The target is a DinB-like domain-containing protein from Mucilaginibacter, or possibly one domain of it: MNIASERRAIDEALNRYRRLIDDISDERFIQTPLNGGWSYAEVYDHVLKATLKASIALERCTNNVCPPTKDGPTLAGYYILLTGSFPPFKVKASPEMEADVKRIDKEEAKNLIVKVRKRIDGIVGTIKNAKPQWRYKHPRMGMLNAGQWLKFIRIHLQHHLKQLERIRESFNRN

The starting binder is a nanobody (VHH): QVQLVESGGGLVQVGGSLRLSCVVSGSTIRGSNMGWYRQAPGKRREMVADIDDGDETFYAGSVKGRFTISRDNAKKTSYLQMNNVKPEDTGVYYCRLFNGDEYWGQGTQVTVSS

This is the structural model for those sequences.
Amino acid sequence: MNIASERRAIDEALNRYRRLIDDISDERFIQTPLNGGWSYAEVYDHVLKATLKASIALERCTNNVCPPTKDGPTLAGYYILLTGSFPPFKVKASPEMEADVKRIDKEEAKNLIVKVRKRIDGIVGTIKNAKPQWRYKHPRMGMLNAGQWLKFIRIHLQHHLKQLERIRESFNRN
Amino acid sequence: QVQLVESGGGLVQVGGSLRLSCVVSGSTIRGSNMGWYRQAPGKRREMVADIDDGDETFYAGSVKGRFTISRDNAKKTSYLQMNNVKPEDTGVYYCRLFNGDEYWGQGTQVTVSS
């Protein structure tokens, strides 16, 4: 696990989220695509808030506040960590997740990017102090340590960048 | 507007006890993560105790068995019970609420006299 490489990839992903906002009109940002699914606004809301939640799990793993464990990632967790991709046979948003997602405006999305960057910058330097046995549960990936939580954040951000590109392509076909 | 107000800090003798309170206004605390952090002069702010949205509790090794985090959702209050305090417990104690957004109190000073 190369923490510096993961941090750089996260920074680059966040830069792409930020730049993309400038290429989208306010009207288009909240517009539902013709074939359904989330708008740009909803994807930004989901992924940035999910990253903030994941940062709490990471923070716990860098503070000796979790009971140590030898339990590790699930098979799906190892697959995601190894390949850098979510499996293609998973996962639509649950009805509860769709109910929580909001059509935020572009200014709110920009503010969330700043908050995420601050969180990551503030906690990444403490990962070197984390022991591998300090793990926190991810609902699908199992018990992850601090480095694996950071890697999950990178993978998740990149996953949703691909979703934003598909949304852009869907609008360009019309 | 969400606000967090800590109280209960002050001077306490080694081996003594102190109870910190954090009252939240402008939001529910039900289903949120609540935490207590401390910062001694010249040191980084560190997590002391945390209670997750399912009420599972987490403690730093240095305070485990001596401190207890709890909350009362009806009163929108988080508590830190500090027992058998030591000189290294001296610092400013901050309450944190996390519900997707992060909110901090202004802190309360705890000073353990040797």

Residues are numbered sequentially along each chain, not by an antibody scheme. The target site combines helical residues, including Leu52, Lys53, Ile56, Glu59, Arg60, Lys115 and Arg119, with a loop from Asn63 to Pro67 and strand residues Tyr136 and Lys137. Every structure described here, and every gain, loss or neutral effect, is computed rather than measured.

What happens when the binder's phenylalanine 58 (CDR2) and phenylalanine 98 (CDR3) both change to tyrosine? The predicted effect is negative. Tyr58 still rests against the target's Val65, Cys66 and Tyr136. Tyr98 keeps touching the target's Lys53 and Ile56, but trades packing on Leu52 for a hydrogen bond to the Lys49 backbone. The binder's Glu102 also loses its salt bridge to the target's Arg119. The new hydrogen bond may not repay these losses, though neither substitution is isolated.

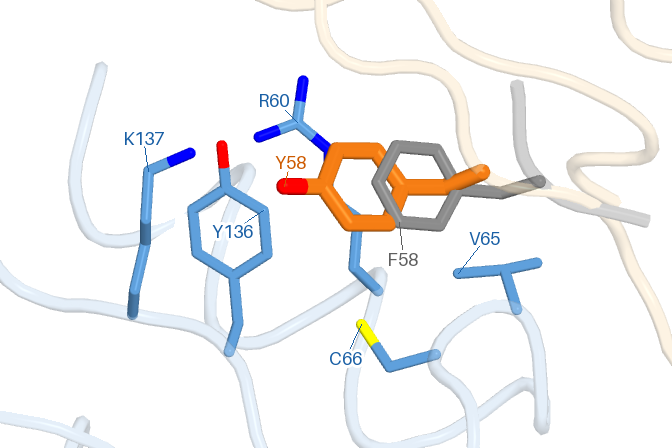
Phenylalanine 58 to tyrosine, with the old side chain gray, the new one orange, and target Arg60, Val65, Cys66, Tyr136 and Lys137 blue. Dashes in these pictures mark polar contacts in a single prediction; only those that persist from model to model count as bonds in the text.

How does the starting binder respond to aspartate 50 to asparagine, in CDR2, together with phenylalanine 58 to tyrosine? The predicted effect is strongly negative, with no reliable binding pose. Asp50 forms a salt bridge with the target's Arg60, which neutral asparagine cannot reproduce. Since Tyr58 kept its packing in the previous candidate, the missing charge is the likelier cause.

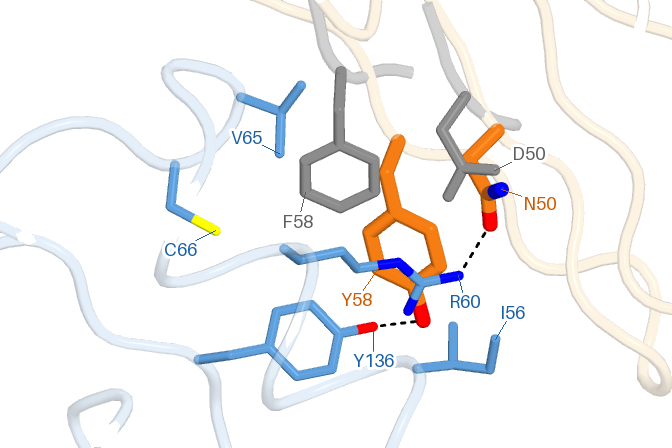
Phenylalanine 58 to tyrosine and aspartate 50 to asparagine, near target Ile56, Arg60, Val65, Cys66 and Tyr136.

Does changing glutamate 102 to aspartate, in the binder's CDR3, matter? The predicted effect is neutral. The shorter acid still pairs with the target's Arg119, and the starting binder remains the best design so far.

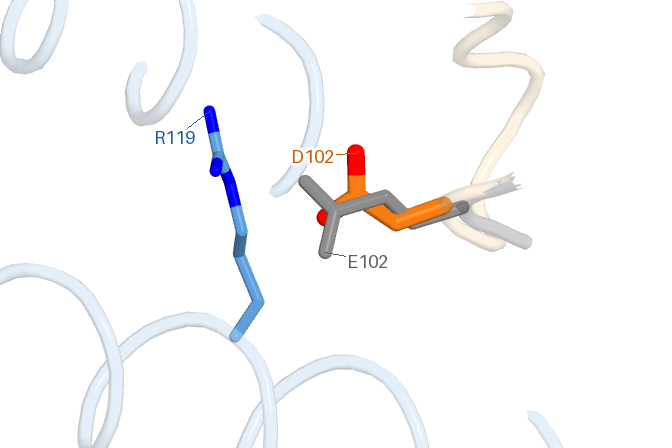
Glutamate 102 to aspartate beside target Arg119, with the old binder overlaid on the new pose.

What about the binder's aspartate 50 to tyrosine with phenylalanine 98 to leucine? This pair has a large negative predicted effect, and its placement on the target is uncertain. It removes both the charge facing the target's Arg60 and the ring covering Leu52, Lys53 and Ile56, so either loss could be responsible.

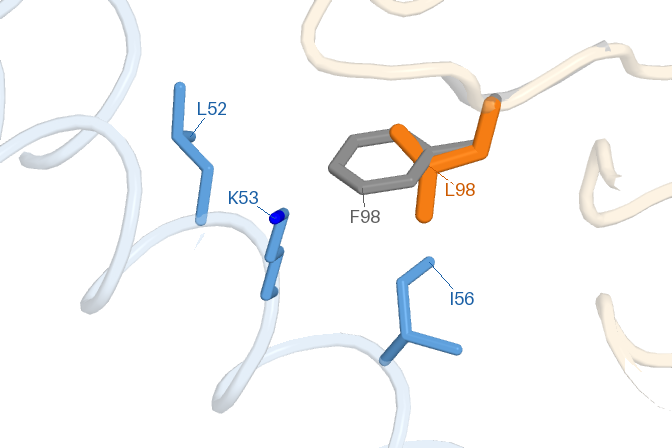
Phenylalanine 98 to leucine, overlaid on the earlier pose near target Leu52, Lys53 and Ile56.

How does a candidate with aspartate 50 to tryptophan and phenylalanine 98 to tyrosine fare? The prediction is sharply negative, and no dependable pose emerges. Each candidate lacking the binder's Asp50 has now fared this way, suggesting that the target's Arg60 needs an acidic partner here, although another substitution was always present.

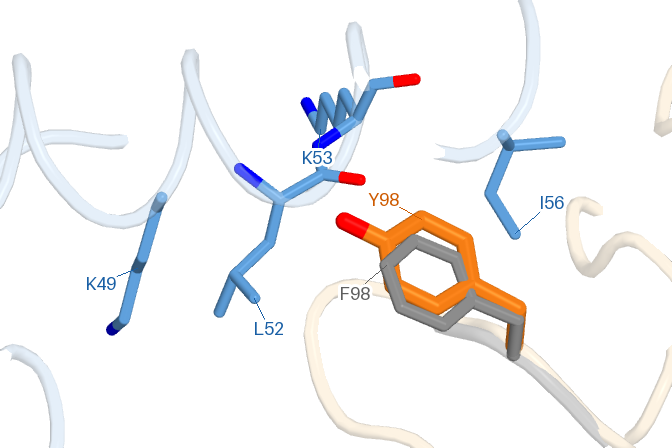
Phenylalanine 98 to tyrosine, overlaid on the earlier pose near target Lys49, Leu52, Lys53 and Ile56.

Suppose the binder's aspartate 52 (CDR2) changes to tyrosine and aspartate 101 (CDR3) to glutamate? The predicted effect is strongly negative, leaving the complex uncertain. Asp52 only grazes the target's Arg60 and Tyr136, while Asp101 pairs with the target's Lys115. Glutamate preserves that charge, so crowding by the tyrosine is a plausible but untested explanation.

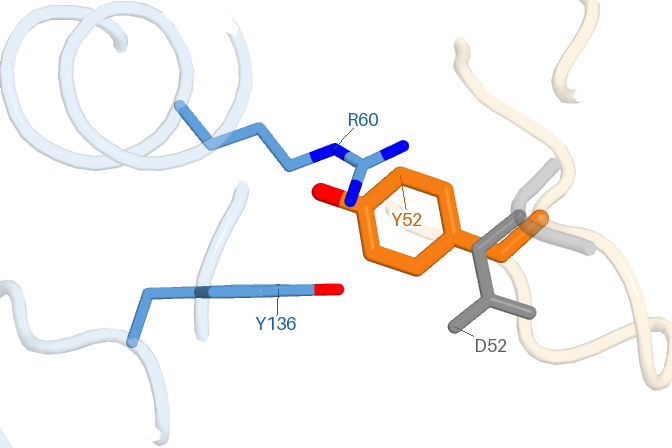
Aspartate 52 to tyrosine, overlaid on the earlier pose near target Arg60 and Tyr136.

What follows from the binder's asparagine 33 to tyrosine, in CDR1, plus phenylalanine 98 to arginine? A large negative effect is predicted, without a trustworthy pose. Asn33 hydrogen-bonds to the target's Arg60, and a bulky ring may not fit in its place. Arg98 would also put positive charge on a greasy patch beside the target's Lys53.

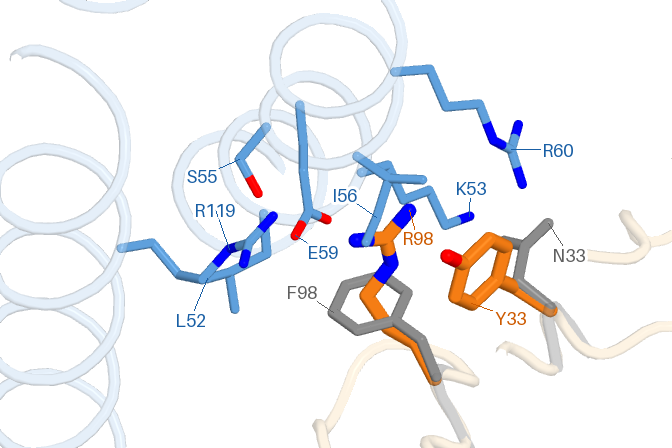
Phenylalanine 98 to arginine and asparagine 33 to tyrosine, overlaid on the earlier pose near target Lys53, Ile56 and Arg60.

What does asparagine 33 to aspartate do on its own? Its predicted effect is positive. The hydrogen bond to the target's Arg60 gives way to salt bridges with both Arg60 and Lys53, so an acid of similar size appears to suit these basic neighbors. The binder's Asp52 gains a salt bridge to the target's Lys137, its Arg96 now leans on Ile56, and its Asp101 switches from Lys115 to Lys49. This becomes the best design so far, and Asp33 is carried forward.

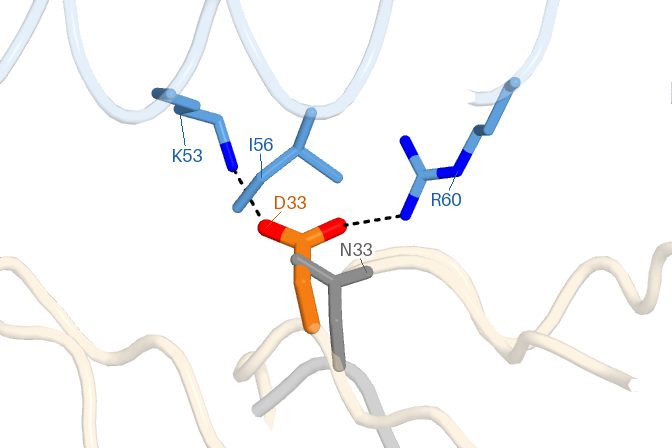
Asparagine 33 to aspartate, near target Lys53, Ile56 and Arg60.

On that design, how do arginine 96 to valine and glycine 100 to glutamine, both in CDR3, perform? Their predicted effect is heavily negative. Arg96 lies against the target's Ile56 and pairs with Glu59, despite the like charges of Arg60 and Arg119 nearby, whereas Val96 makes no lasting contact. Gln100 packs against the target's Lys49, which glycine only brushed, but the binder's Phe98 slips off Leu52 and Lys53. The lost packing may outweigh the new contacts, though the blame cannot be assigned to one substitution.

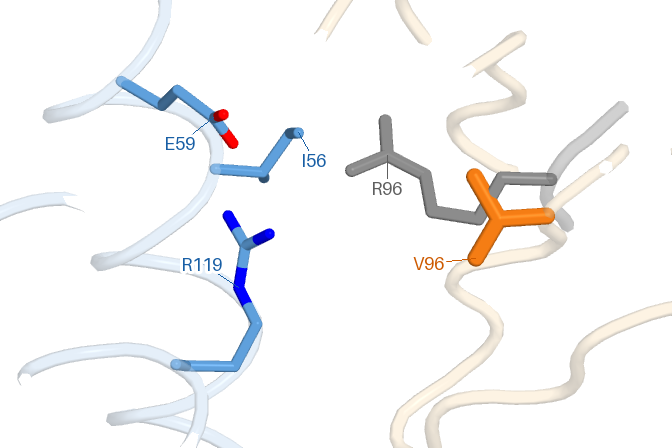
Arginine 96 to valine, near target Ile56, Glu59 and Arg119.

What if the binder's phenylalanine 58 changes to aspartate? The predicted effect is strongly negative, and no convincing pose is found. A small charged group probably cannot replace the ring's broad contact with the target's Val65, Cys66 and Tyr136.

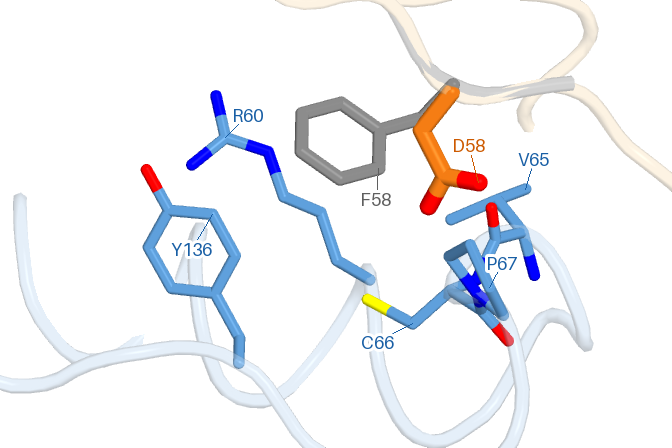
Phenylalanine 58 to aspartate, overlaid on the earlier pose near target Arg60, Val65, Cys66 and Tyr136.

How does aspartate 53 to asparagine, in the binder's CDR2, compare? The predicted effect is essentially neutral, and the substitution is not kept. The salt bridge to the target's Lys53 disappears, as does packing between the binder's Met47 and the target's Val65. Perhaps the bridge is dispensable because the binder's Asp33 also pairs with that lysine.

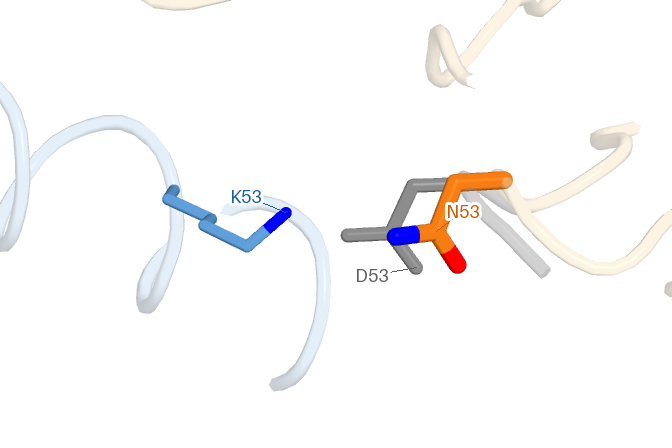
Aspartate 53 to asparagine, beside target Lys53.

What is the result of phenylalanine 98 to leucine alone? It is a large negative effect in the prediction. Leu98 touches the target's Ile56 and Arg119 but leaves Leu52 and Lys53, and the binder's Asp33 loses its bridge to Lys53. The binder's Asp101 does regain the target's Lys115, but the flat ring seems to cover this helix in a way that a smaller, branched side chain cannot.

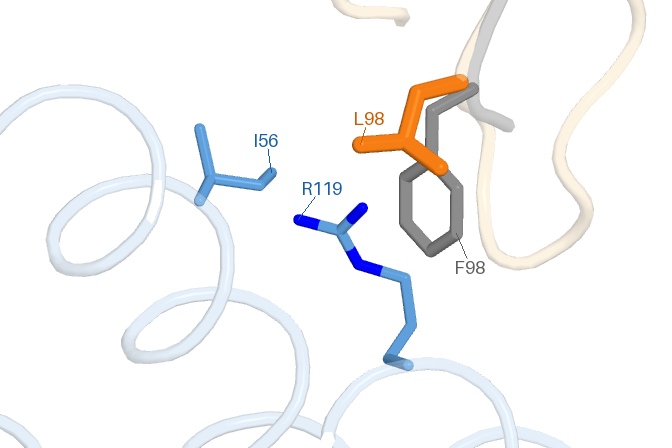
Phenylalanine 98 to leucine near target Ile56 and Arg119, with the old binder overlaid on the new pose.

Where does the binder's aspartate 52 to tryptophan lead? The predicted effect is steeply negative, with the pose left in doubt. In the best design so far, Asp52 packs against and hydrogen-bonds to the target's Tyr136 and pairs with Lys137. As with tyrosine earlier, a large ring removes the charge and may overfill the space.

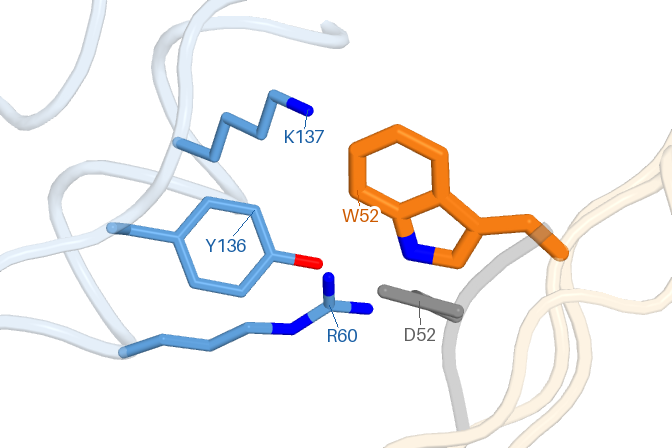
Aspartate 52 to tryptophan, near target Arg60, Tyr136 and Lys137.

How does the binder take phenylalanine 58 to lysine with phenylalanine 98 to tyrosine? The prediction is strongly negative and offers no reliable complex. Tyr98 was compatible with a pose in the first candidate, which casts suspicion on Lys58, a positive charge replacing the ring against the target's Val65, Cys66 and Tyr136.

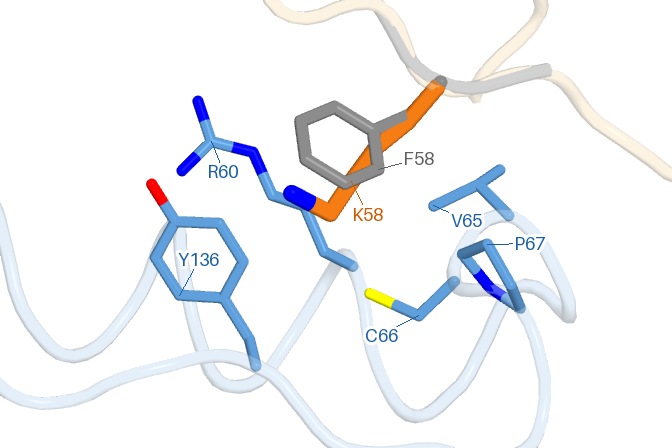
Phenylalanine 58 to lysine, overlaid on the earlier pose near target Arg60, Val65, Cys66 and Tyr136.

And phenylalanine 58 to glutamate? The predicted effect is very negative, again without a credible pose. Charged side chains of either sign have now fared poorly at this binder position, suggesting that the target's Val65, Cys66 and Tyr136 call for nonpolar cover.

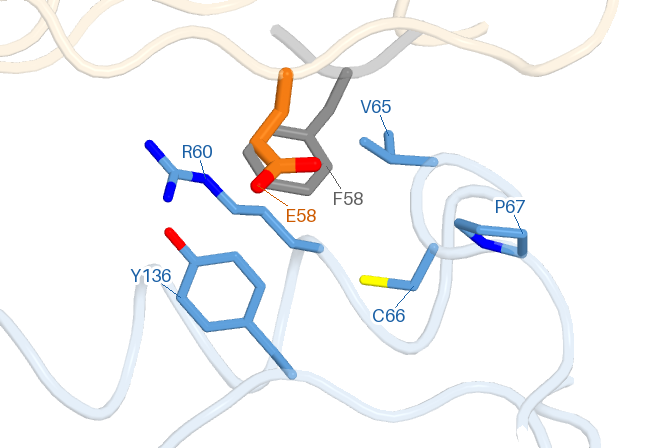
Phenylalanine 58 to glutamate, near target Arg60, Val65, Cys66 and Tyr136.

What comes of the binder's serine 32 to leucine, in CDR1, with glutamate 102 to leucine? The predicted effect is strongly positive. Position 32 makes no persistent target contact before or after. Leu102 gives up the salt bridge to the target's Arg119 and instead packs against Leu52, Ile56 and Arg119, while the binder's Asp101 returns from Lys49 to Lys115. Burying that greasy patch probably contributes, although this candidate cannot separate the substitutions. Both are carried forward in the new best design so far.

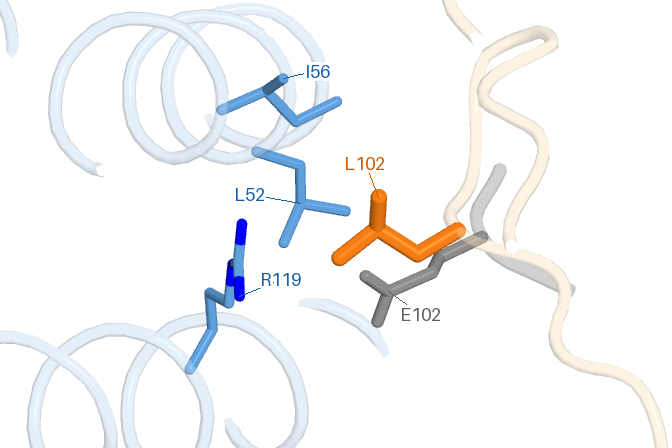
Glutamate 102 to leucine, near target Leu52, Ile56 and Arg119.

What happens if leucine 102 then changes to aspartate? A large negative effect is predicted. Asp102 only skims the target's Leu52 and Lys115, and the packing on Ile56 and Arg119 is gone, although the binder's Arg96 regains a salt bridge to Glu59. Because Leu32 is still present, this supports the inference that nonpolar packing at position 102 matters.

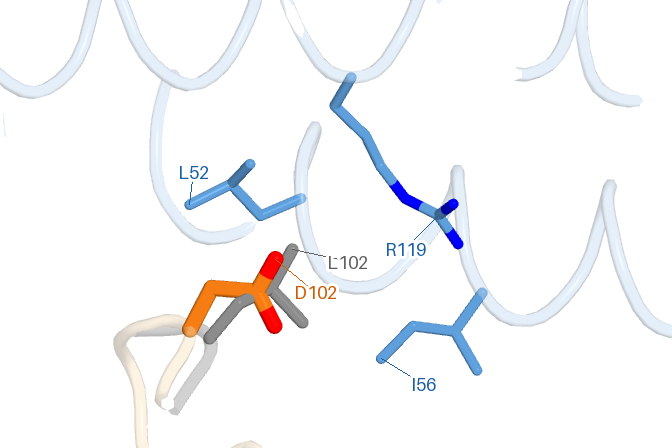
Leucine 102 to aspartate, near target Leu52, Ile56 and Arg119.

The best design overall carries serine 32 to leucine, asparagine 33 to aspartate and glutamate 102 to leucine. It is predicted to be far better than the start, with a confidently modelled interface: QVQLVESGGGLVQVGGSLRLSCVVSGSTIRGLDMGWYRQAPGKRREMVADIDDGDETFYAGSVKGRFTISRDNAKKTSYLQMNNVKPEDTGVYYCRLFNGDLYWGQGTQVTVSS

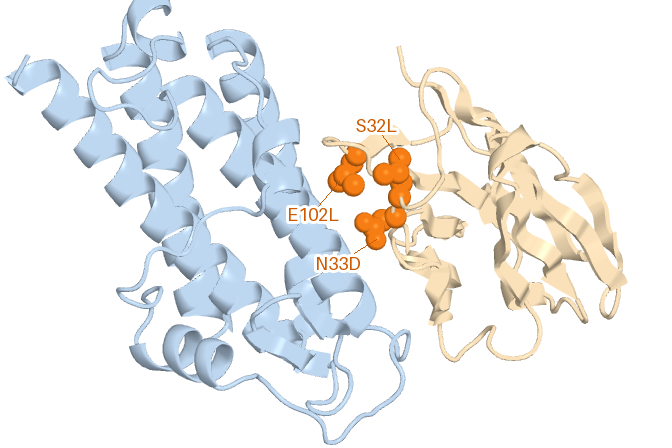
The final complex, with the target pale blue, the binder pale orange and the changed side chains as orange spheres.

For this target, the predictions favor small acids beside well-placed hydrophobic side chains. The binder's Asp33 and Asp50 meet the target's Arg60, with Asp33 also reaching Lys53, and the binder's Asp52 meets Tyr136 and Lys137. The binder's Phe58 covers the target's Val65 to Pro67 and Tyr136, while its Phe98 and Leu102, joined by Arg96, pack on the helical patch around Ile56. The binder's Asp53 looks optional, and the role of its Leu32 is unresolved. The predictions argue against bulky rings at binder positions 33, 50 and 52, removing the acid at 50, charge at 58, a smaller side chain at 98, and an acid in place of leucine at 102.